The target is a group II truncated hemoglobin from Hyphomicrobiales, a compact member of the globin family. The binding site is mostly helical, with aromatic and aliphatic side chains alongside polar ones.

Target sequence: MAMNSLYAQLGGEHVVRELVEVFYDIVENEPEGHALKMLHLRGHGIAHSRIEQFNFLTGFFGGPKLYAEKHGHSNVRKMHEHVEINSEARDAWLNCMTMALDRVNVGTAVKNEIMRHFRVVAHNLQNQE

The starting design is a 94-residue minibinder: MTKEEREERIRNIAENFPGPFRESVEEFLEVLSSGSISEESEDELDGVMEAILKEYRKRFGKKSIFELSDEEFEEFEDMFYKYVFMYAMFAPNN

Modelled complex:
Amino acid sequence: MAMNSLYAQLGGEHVVRELVEVFYDIVENEPEGHALKMLHLRGHGIAHSRIEQFNFLTGFFGGPKLYAEKHGHSNVRKMHEHVEINSEARDAWLNCMTMALDRVNVGTAVKNEIMRHFRVVAHNLQNQE
Amino acid sequence: MTKEEREERIRNIAENFPGPFRESVEEFLEVLSSGSISEESEDELDGVMEAILKEYRKRFGKKSIFELSDEEFEEFEDMFYKYVFMYAMFAPNN
């Protein structure tokens, strides 16, 4: 466990790609993703990009640092724009990611470790309730 | 807060992340701790960390993380977690 990255433990590139696909399918098509879908449709936040999400999660889990490749200034500025994240959207994201990890069958221990990190980050956000 | 307390708070930020990504966070926090943020240090930052650095400079200028007031440090912590979670949640659109 401590000797290997989460990326290696969950199965590497193809598992992360599947995770991203399943996650966005849930957001777009299932009731649990409604808050995220509505936030996106109302223009709150940055539009979803499956390839950009794959790049970020790959690095977050300890794989190649694909998210570190520089993008054009407009893309970086768009990430810097004010995004209002309410507690409903935050909780929906955590729930959808949990569902996606279950469906990709990464194993309970790996899923729990991944979600522990995401929950800690989420708890440190100031939300707008 | 004392300098020792701020050092502990900074270490706790990095500890919230998975091992290899934690190293990226630690490198970023060391850049902010130096007191002179060089062009070379900026060029080696991860994309999300580069975005955070740009916002940091907008809000706090060239202050190191130890030169921030306690109030500014709390603002930095909120901004940092918001940007990391925003990247995880919304990923940049091309």

All structures and outcomes here are model predictions, and none comes from an experiment. The binder meets the target mainly through its residues 16 to 24, a patch around 46 to 48, and its fifth helix and tail. Each mutant makes one change to the binder and is compared with the parent, meaning the best design so far.

N16R changes a residue in the first helix that lies against target V120 and makes a backbone hydrogen bond to target H117. Predicted affinity is about the same, so the parent stays. Arginine keeps those contacts and adds a hydrogen bond to target N124, which apparently brings little net benefit.

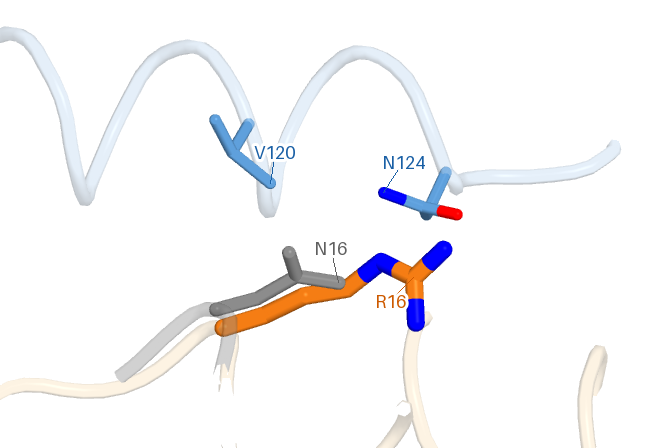
N16R beside target V120 and N124, with the old side chain in gray, the new one in orange and target residues in blue. Only one of the repeated predictions is pictured each time, with dashes for its possible hydrogen bonds; the text counts only contacts that most of the models share.

F90L replaces a fifth-helix ring that touches target L39, I46, V83 and I85. The model finds this mutant about as likely to bind, and F90 is retained. Leucine only grazes target Q53, which suggests that the ring's contacts are less important than they look.

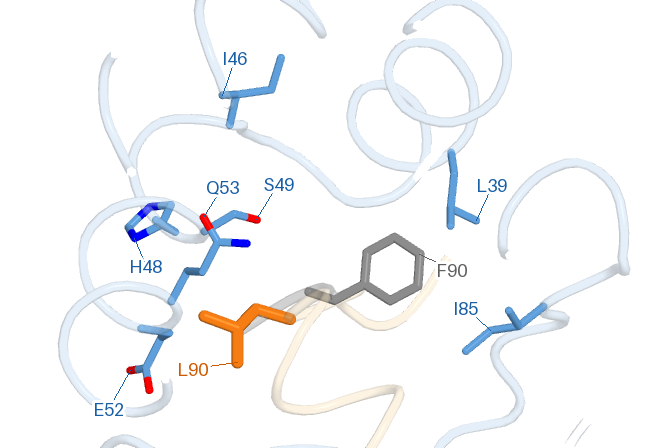
F90L among target residues including L39, I46, Q53 and I85.

A88L enlarges a fifth-helix residue that rests on target F56 and W93, with backbone hydrogen bonds to target Q53 and W93. Predicted affinity is higher, and this becomes the parent. Leucine preserves those interactions and also reaches target F118, probably filling aromatic-lined space that a methyl group leaves empty.

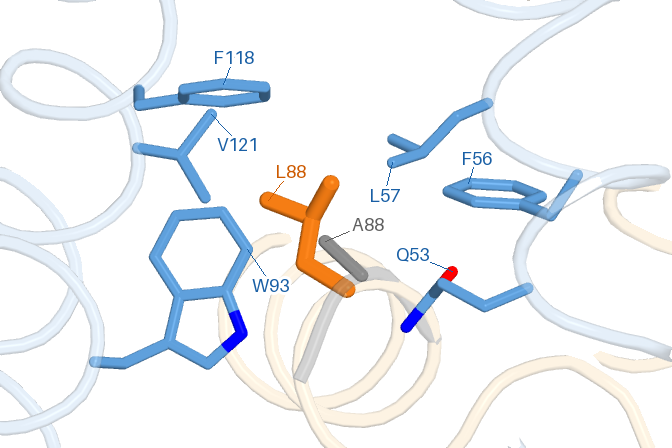
A88L with target Q53, F56, L57, W93, F118 and V121.

L45R puts a charge at a binder loop position with no consistent target contact. By the model, the mutant is less likely to bind, and it is dropped. Arginine finds no steady partner either, while nearby binder V48 loses its contact with target Y67. The cost may be indirect, through the way this loop positions its neighbors.

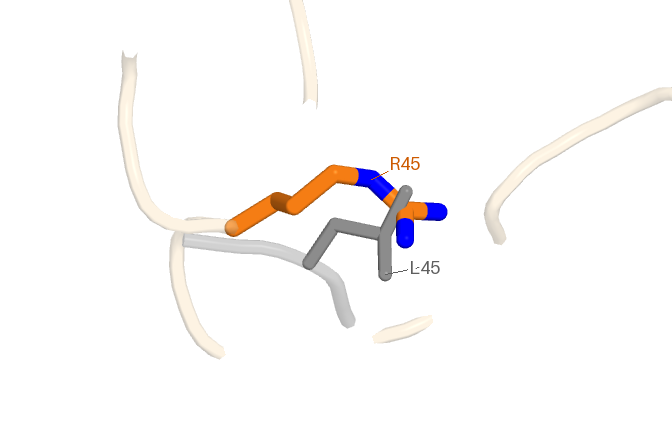
L45R, with no target residue near enough to be drawn.

D78L removes an acid from the fifth helix, where it touches target Q128 in the parent. The mutant is more likely to bind, by the model, and the change is carried forward. Leucine contacts target L125 as well as Q128. The gain could come from losing the negative charge or from having more hydrocarbon to lay against the target helix.

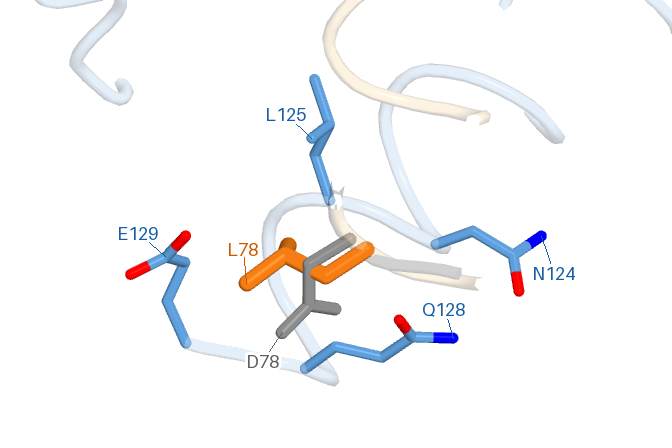
D78L near target N124, L125, Q128 and E129.

Y81F takes the hydroxyl off a fifth-helix ring lying across target V121, N124 and L125. Predicted affinity is much lower, so tyrosine stays. Phenylalanine touches the same residues, and the local contacts do not explain the drop. Farther away, binder D46 loses its hydrogen bond to target Y67 and binder V48 comes off that ring, so a wider rearrangement may be involved.

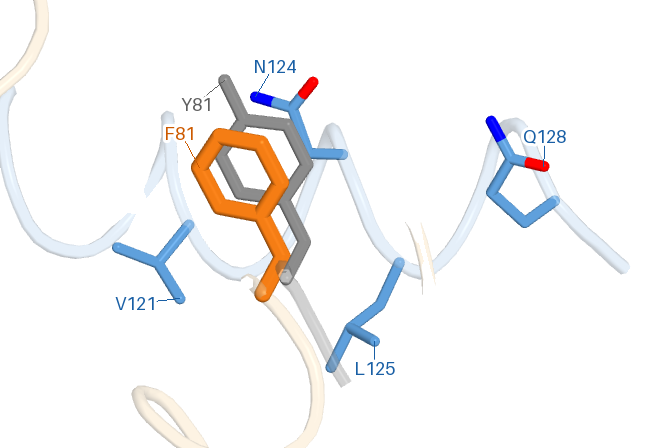
Y81F with target V121, N124, L125 and Q128.

P18D alters the loop after the binder's first helix, where proline nestles against target L6, F60 and H117. The model rates binding as far less likely, and the change is discarded. This mutant cannot be placed on the target with confidence, so there are no new contacts to read. Plausibly the loop needs proline's rigidity, and a carboxylate also suits this largely nonpolar patch poorly.

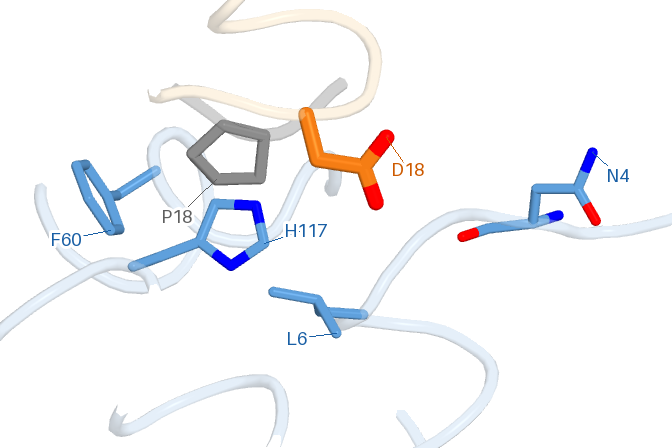
P18D with target N4, L6, F60 and H117.

L88Y puts a phenol where the binder's leucine sits among target F56, W93 and F118. The result is a much lower predicted affinity, and leucine is kept. The binder shifts, leaving tyrosine against target F56 alone, without the backbone hydrogen bonds to target Q53 and W93. The pocket seems unable to take a side chain this long, rigid and polar-tipped.

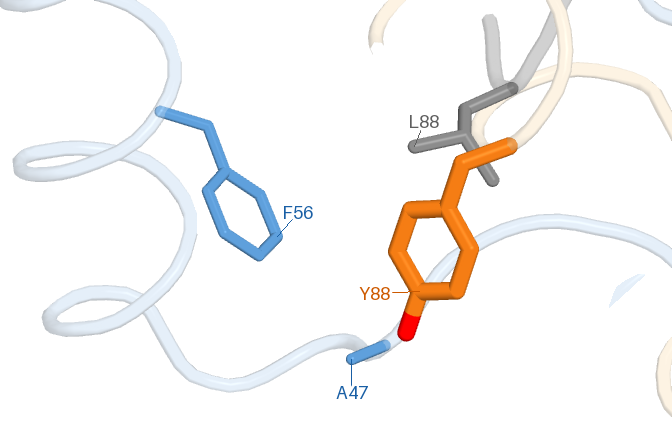
L88Y near target A47 and F56, with the old binder laid onto the new pose.

P18L offers an aliphatic replacement for the loop proline that contacts target L6, F60 and H117. Binding is far less likely by the model, and the parent stands. The binder docks differently, with leucine against target M79. Taken with P18D, this suggests that the position depends on proline's shape and backbone constraint, which hydrophobicity alone cannot replace.

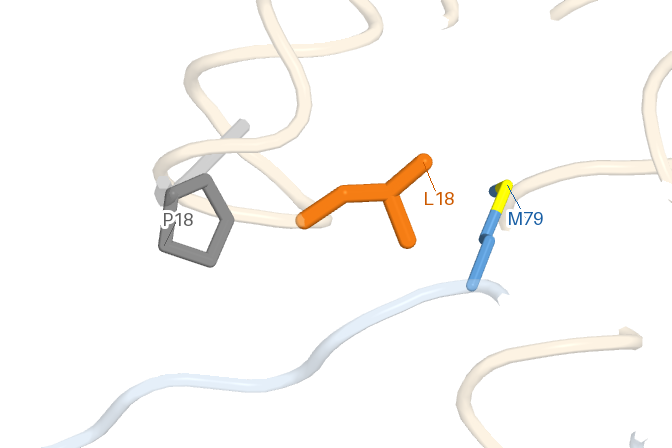
P18L beside target M79, with the old binder overlaid on the new pose.

N16Q adds a methylene to the first-helix amide next to target V120 and H117. Predicted affinity is lower, so asparagine remains. Glutamine keeps both the V120 contact and the backbone hydrogen bond to H117, leaving the loss unexplained. Length alone is an unlikely cause, since arginine is tolerated here.

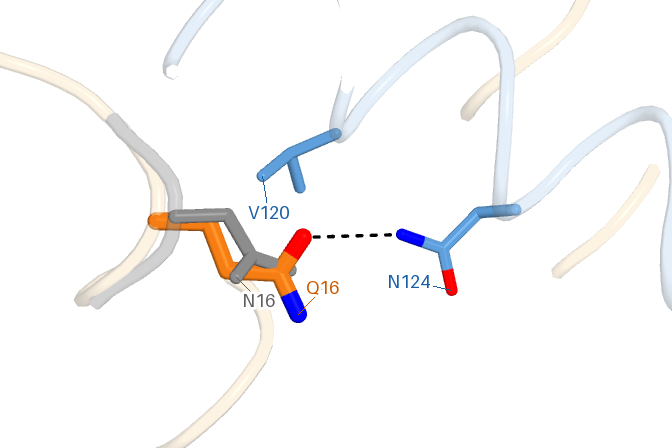
N16Q with target V120 and N124.

P92F changes a proline in the binder's tail that leans on target F56 in the parent. This mutant is less likely to bind, according to the model, and is set aside. The new ring goes to target V83, and binder M89 loses a backbone hydrogen bond to target H40. Proline may help hold the tail on a path that suits the preceding helix.

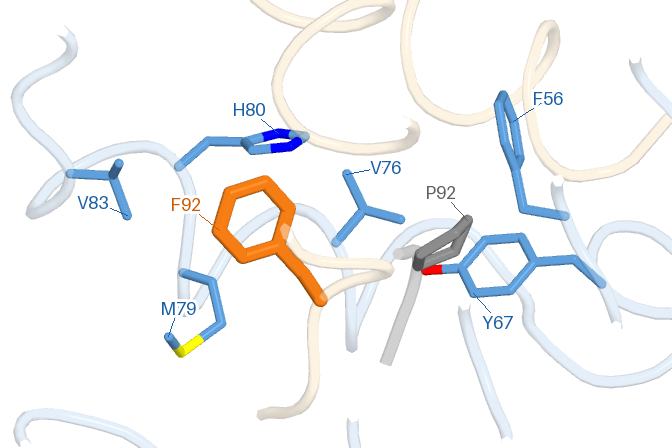
P92F among target F56, Y67, V76, M79, H80 and V83.

A91G removes a methyl group just past the fifth helix, where it touches target E52 and Q53. Predicted affinity comes out higher, making this the new parent. Glycine only brushes those residues, but binder P92 moves from target F56 to E52, and binder M89 gains contact with target L39. A smaller, more flexible residue probably lets the helix end and tail settle better.

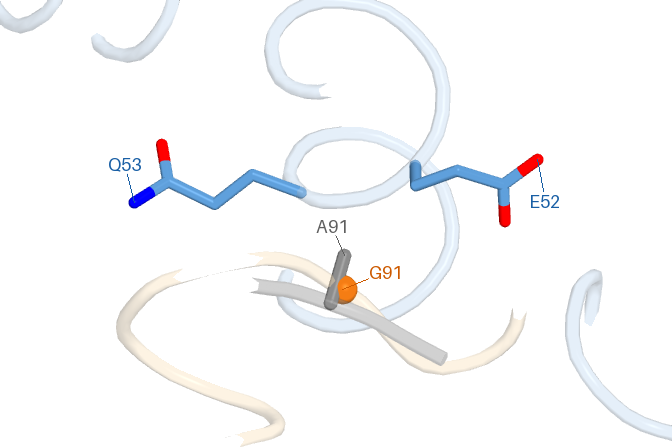
A91G next to target E52 and Q53.

L78R puts a positive charge in place of the binder leucine lying on target L125 and Q128. The model sees no real difference in the likelihood of binding, and leucine stays. Arginine rests against target Q126 instead. The earlier gain at this position therefore seems to owe more to replacing the short, acidic aspartate than to any particular leucine contact.

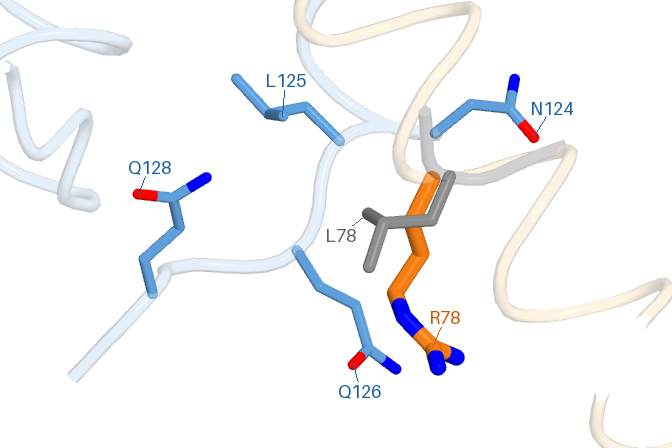
L78R with target N124, L125, Q126 and Q128.

Y87L swaps out a fifth-helix aromatic that contacts target F56. Predicted affinity holds level, and the change is not adopted. Leucine also reaches F56, so an aliphatic surface appears to serve about as well as the ring.

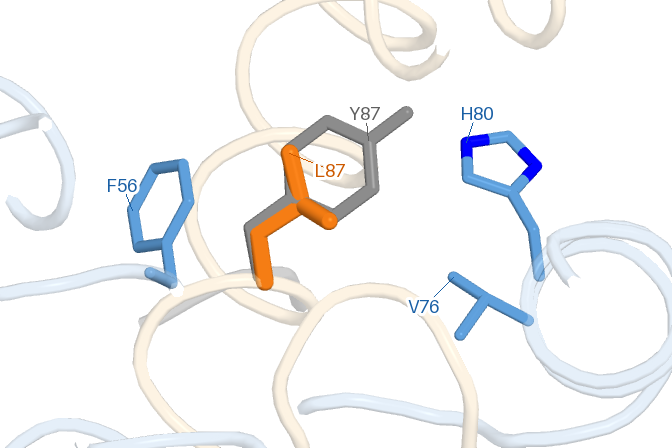
Y87L near target F56, V76 and H80.

E74D shortens a fifth-helix acid that only skims target Q128. By the model, binding is about as likely as before, and the parent is unchanged. Aspartate makes no lasting target contact, consistent with a peripheral position that contributes little either way.

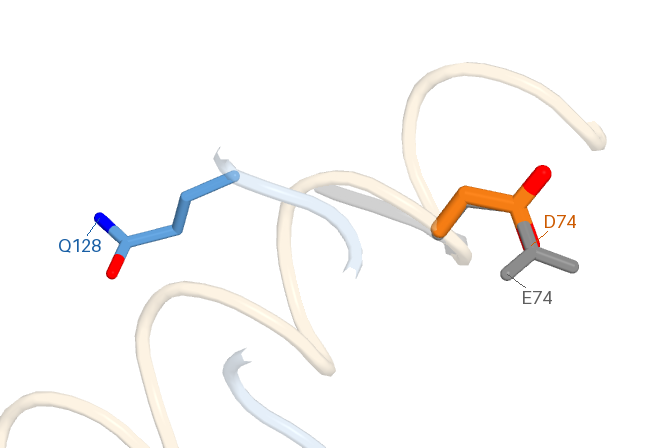
E74D with target Q128.

F17G strips the side chain from a binder loop residue that sits against target F60 and V121. Predicted affinity is far lower, so phenylalanine is retained. Glycine hardly reaches F60, and neighboring binder P18 loses target L6 and H117. Removing the ring likely costs nonpolar burial while also loosening the loop.

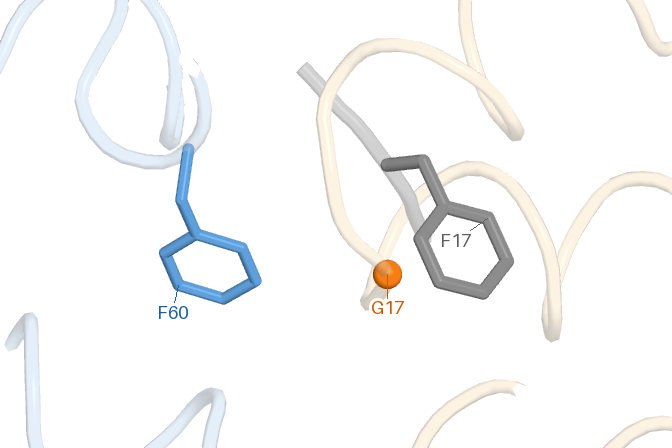
F17G near target F60, with the old binder superimposed on the new pose.

K82R changes a fifth-helix lysine in glancing contact with target H80, V83 and L125. Predicted affinity is essentially unchanged, and lysine stays. Arginine lies against H80 and hydrogen bonds to the target backbone at H80 and V83. The cost of desolvating and ordering a long charged side chain may cancel what those bonds provide.

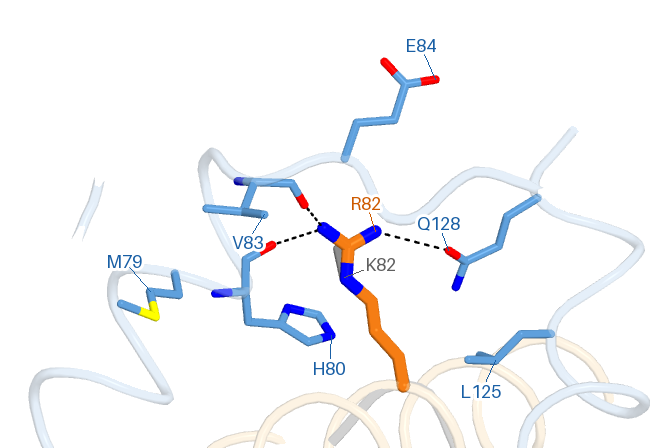
K82R among target residues including H80, V83 and L125.

The best design overall combines A88L, D78L and A91G. By the model it is far more likely to bind than the starting design, and its interface is predicted with confidence.

Final sequence: MTKEEREERIRNIAENFPGPFRESVEEFLEVLSSGSISEESEDELDGVMEAILKEYRKRFGKKSIFELSDEEFEEFELMFYKYVFMYLMFGPNN

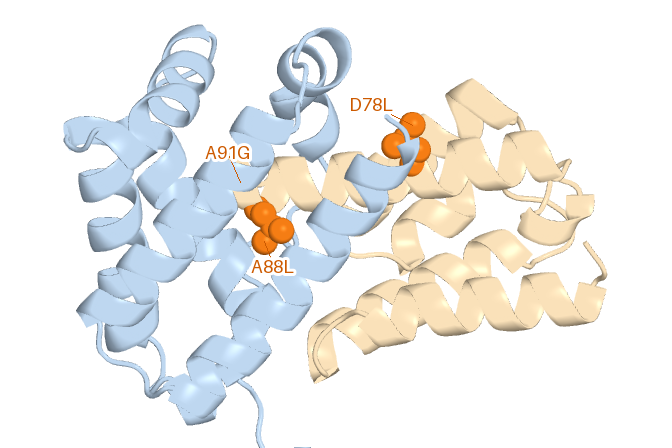
The final complex, with the target in pale blue, the binder in pale orange and side chains that differ from the start as orange spheres.

The predictions favor a binder that holds this target through two largely nonpolar regions. One is the binder loop carrying F17 and P18, which covers target L6, F60, H117 and V121. Keep a substantial hydrophobic side chain at 17 and proline at 18. The other is the fifth helix, where position 88 does best with a medium aliphatic residue against target F56, W93 and F118: leucine beats alanine, and tyrosine is much worse. Binder position 81 strongly prefers tyrosine to phenylalanine, for unclear reasons. Binder F85, M86 and M89 also sit against nonpolar target residues in the model, though no mutant tests them.

Around these regions, the predictions favor leucine or arginine over aspartate at binder position 78, and glycine at 91 followed by proline at 92. They argue against arginine at 45, even though it makes no steady target contact, and against glutamine at 16. Binder positions 87 and 90 each accept leucine in place of a ring, and 74 takes either acid. Extra hydrogen bonds from arginine at 16 or 82 leave predicted affinity where it was, so the priorities are a close nonpolar fit and a backbone shaped to present it.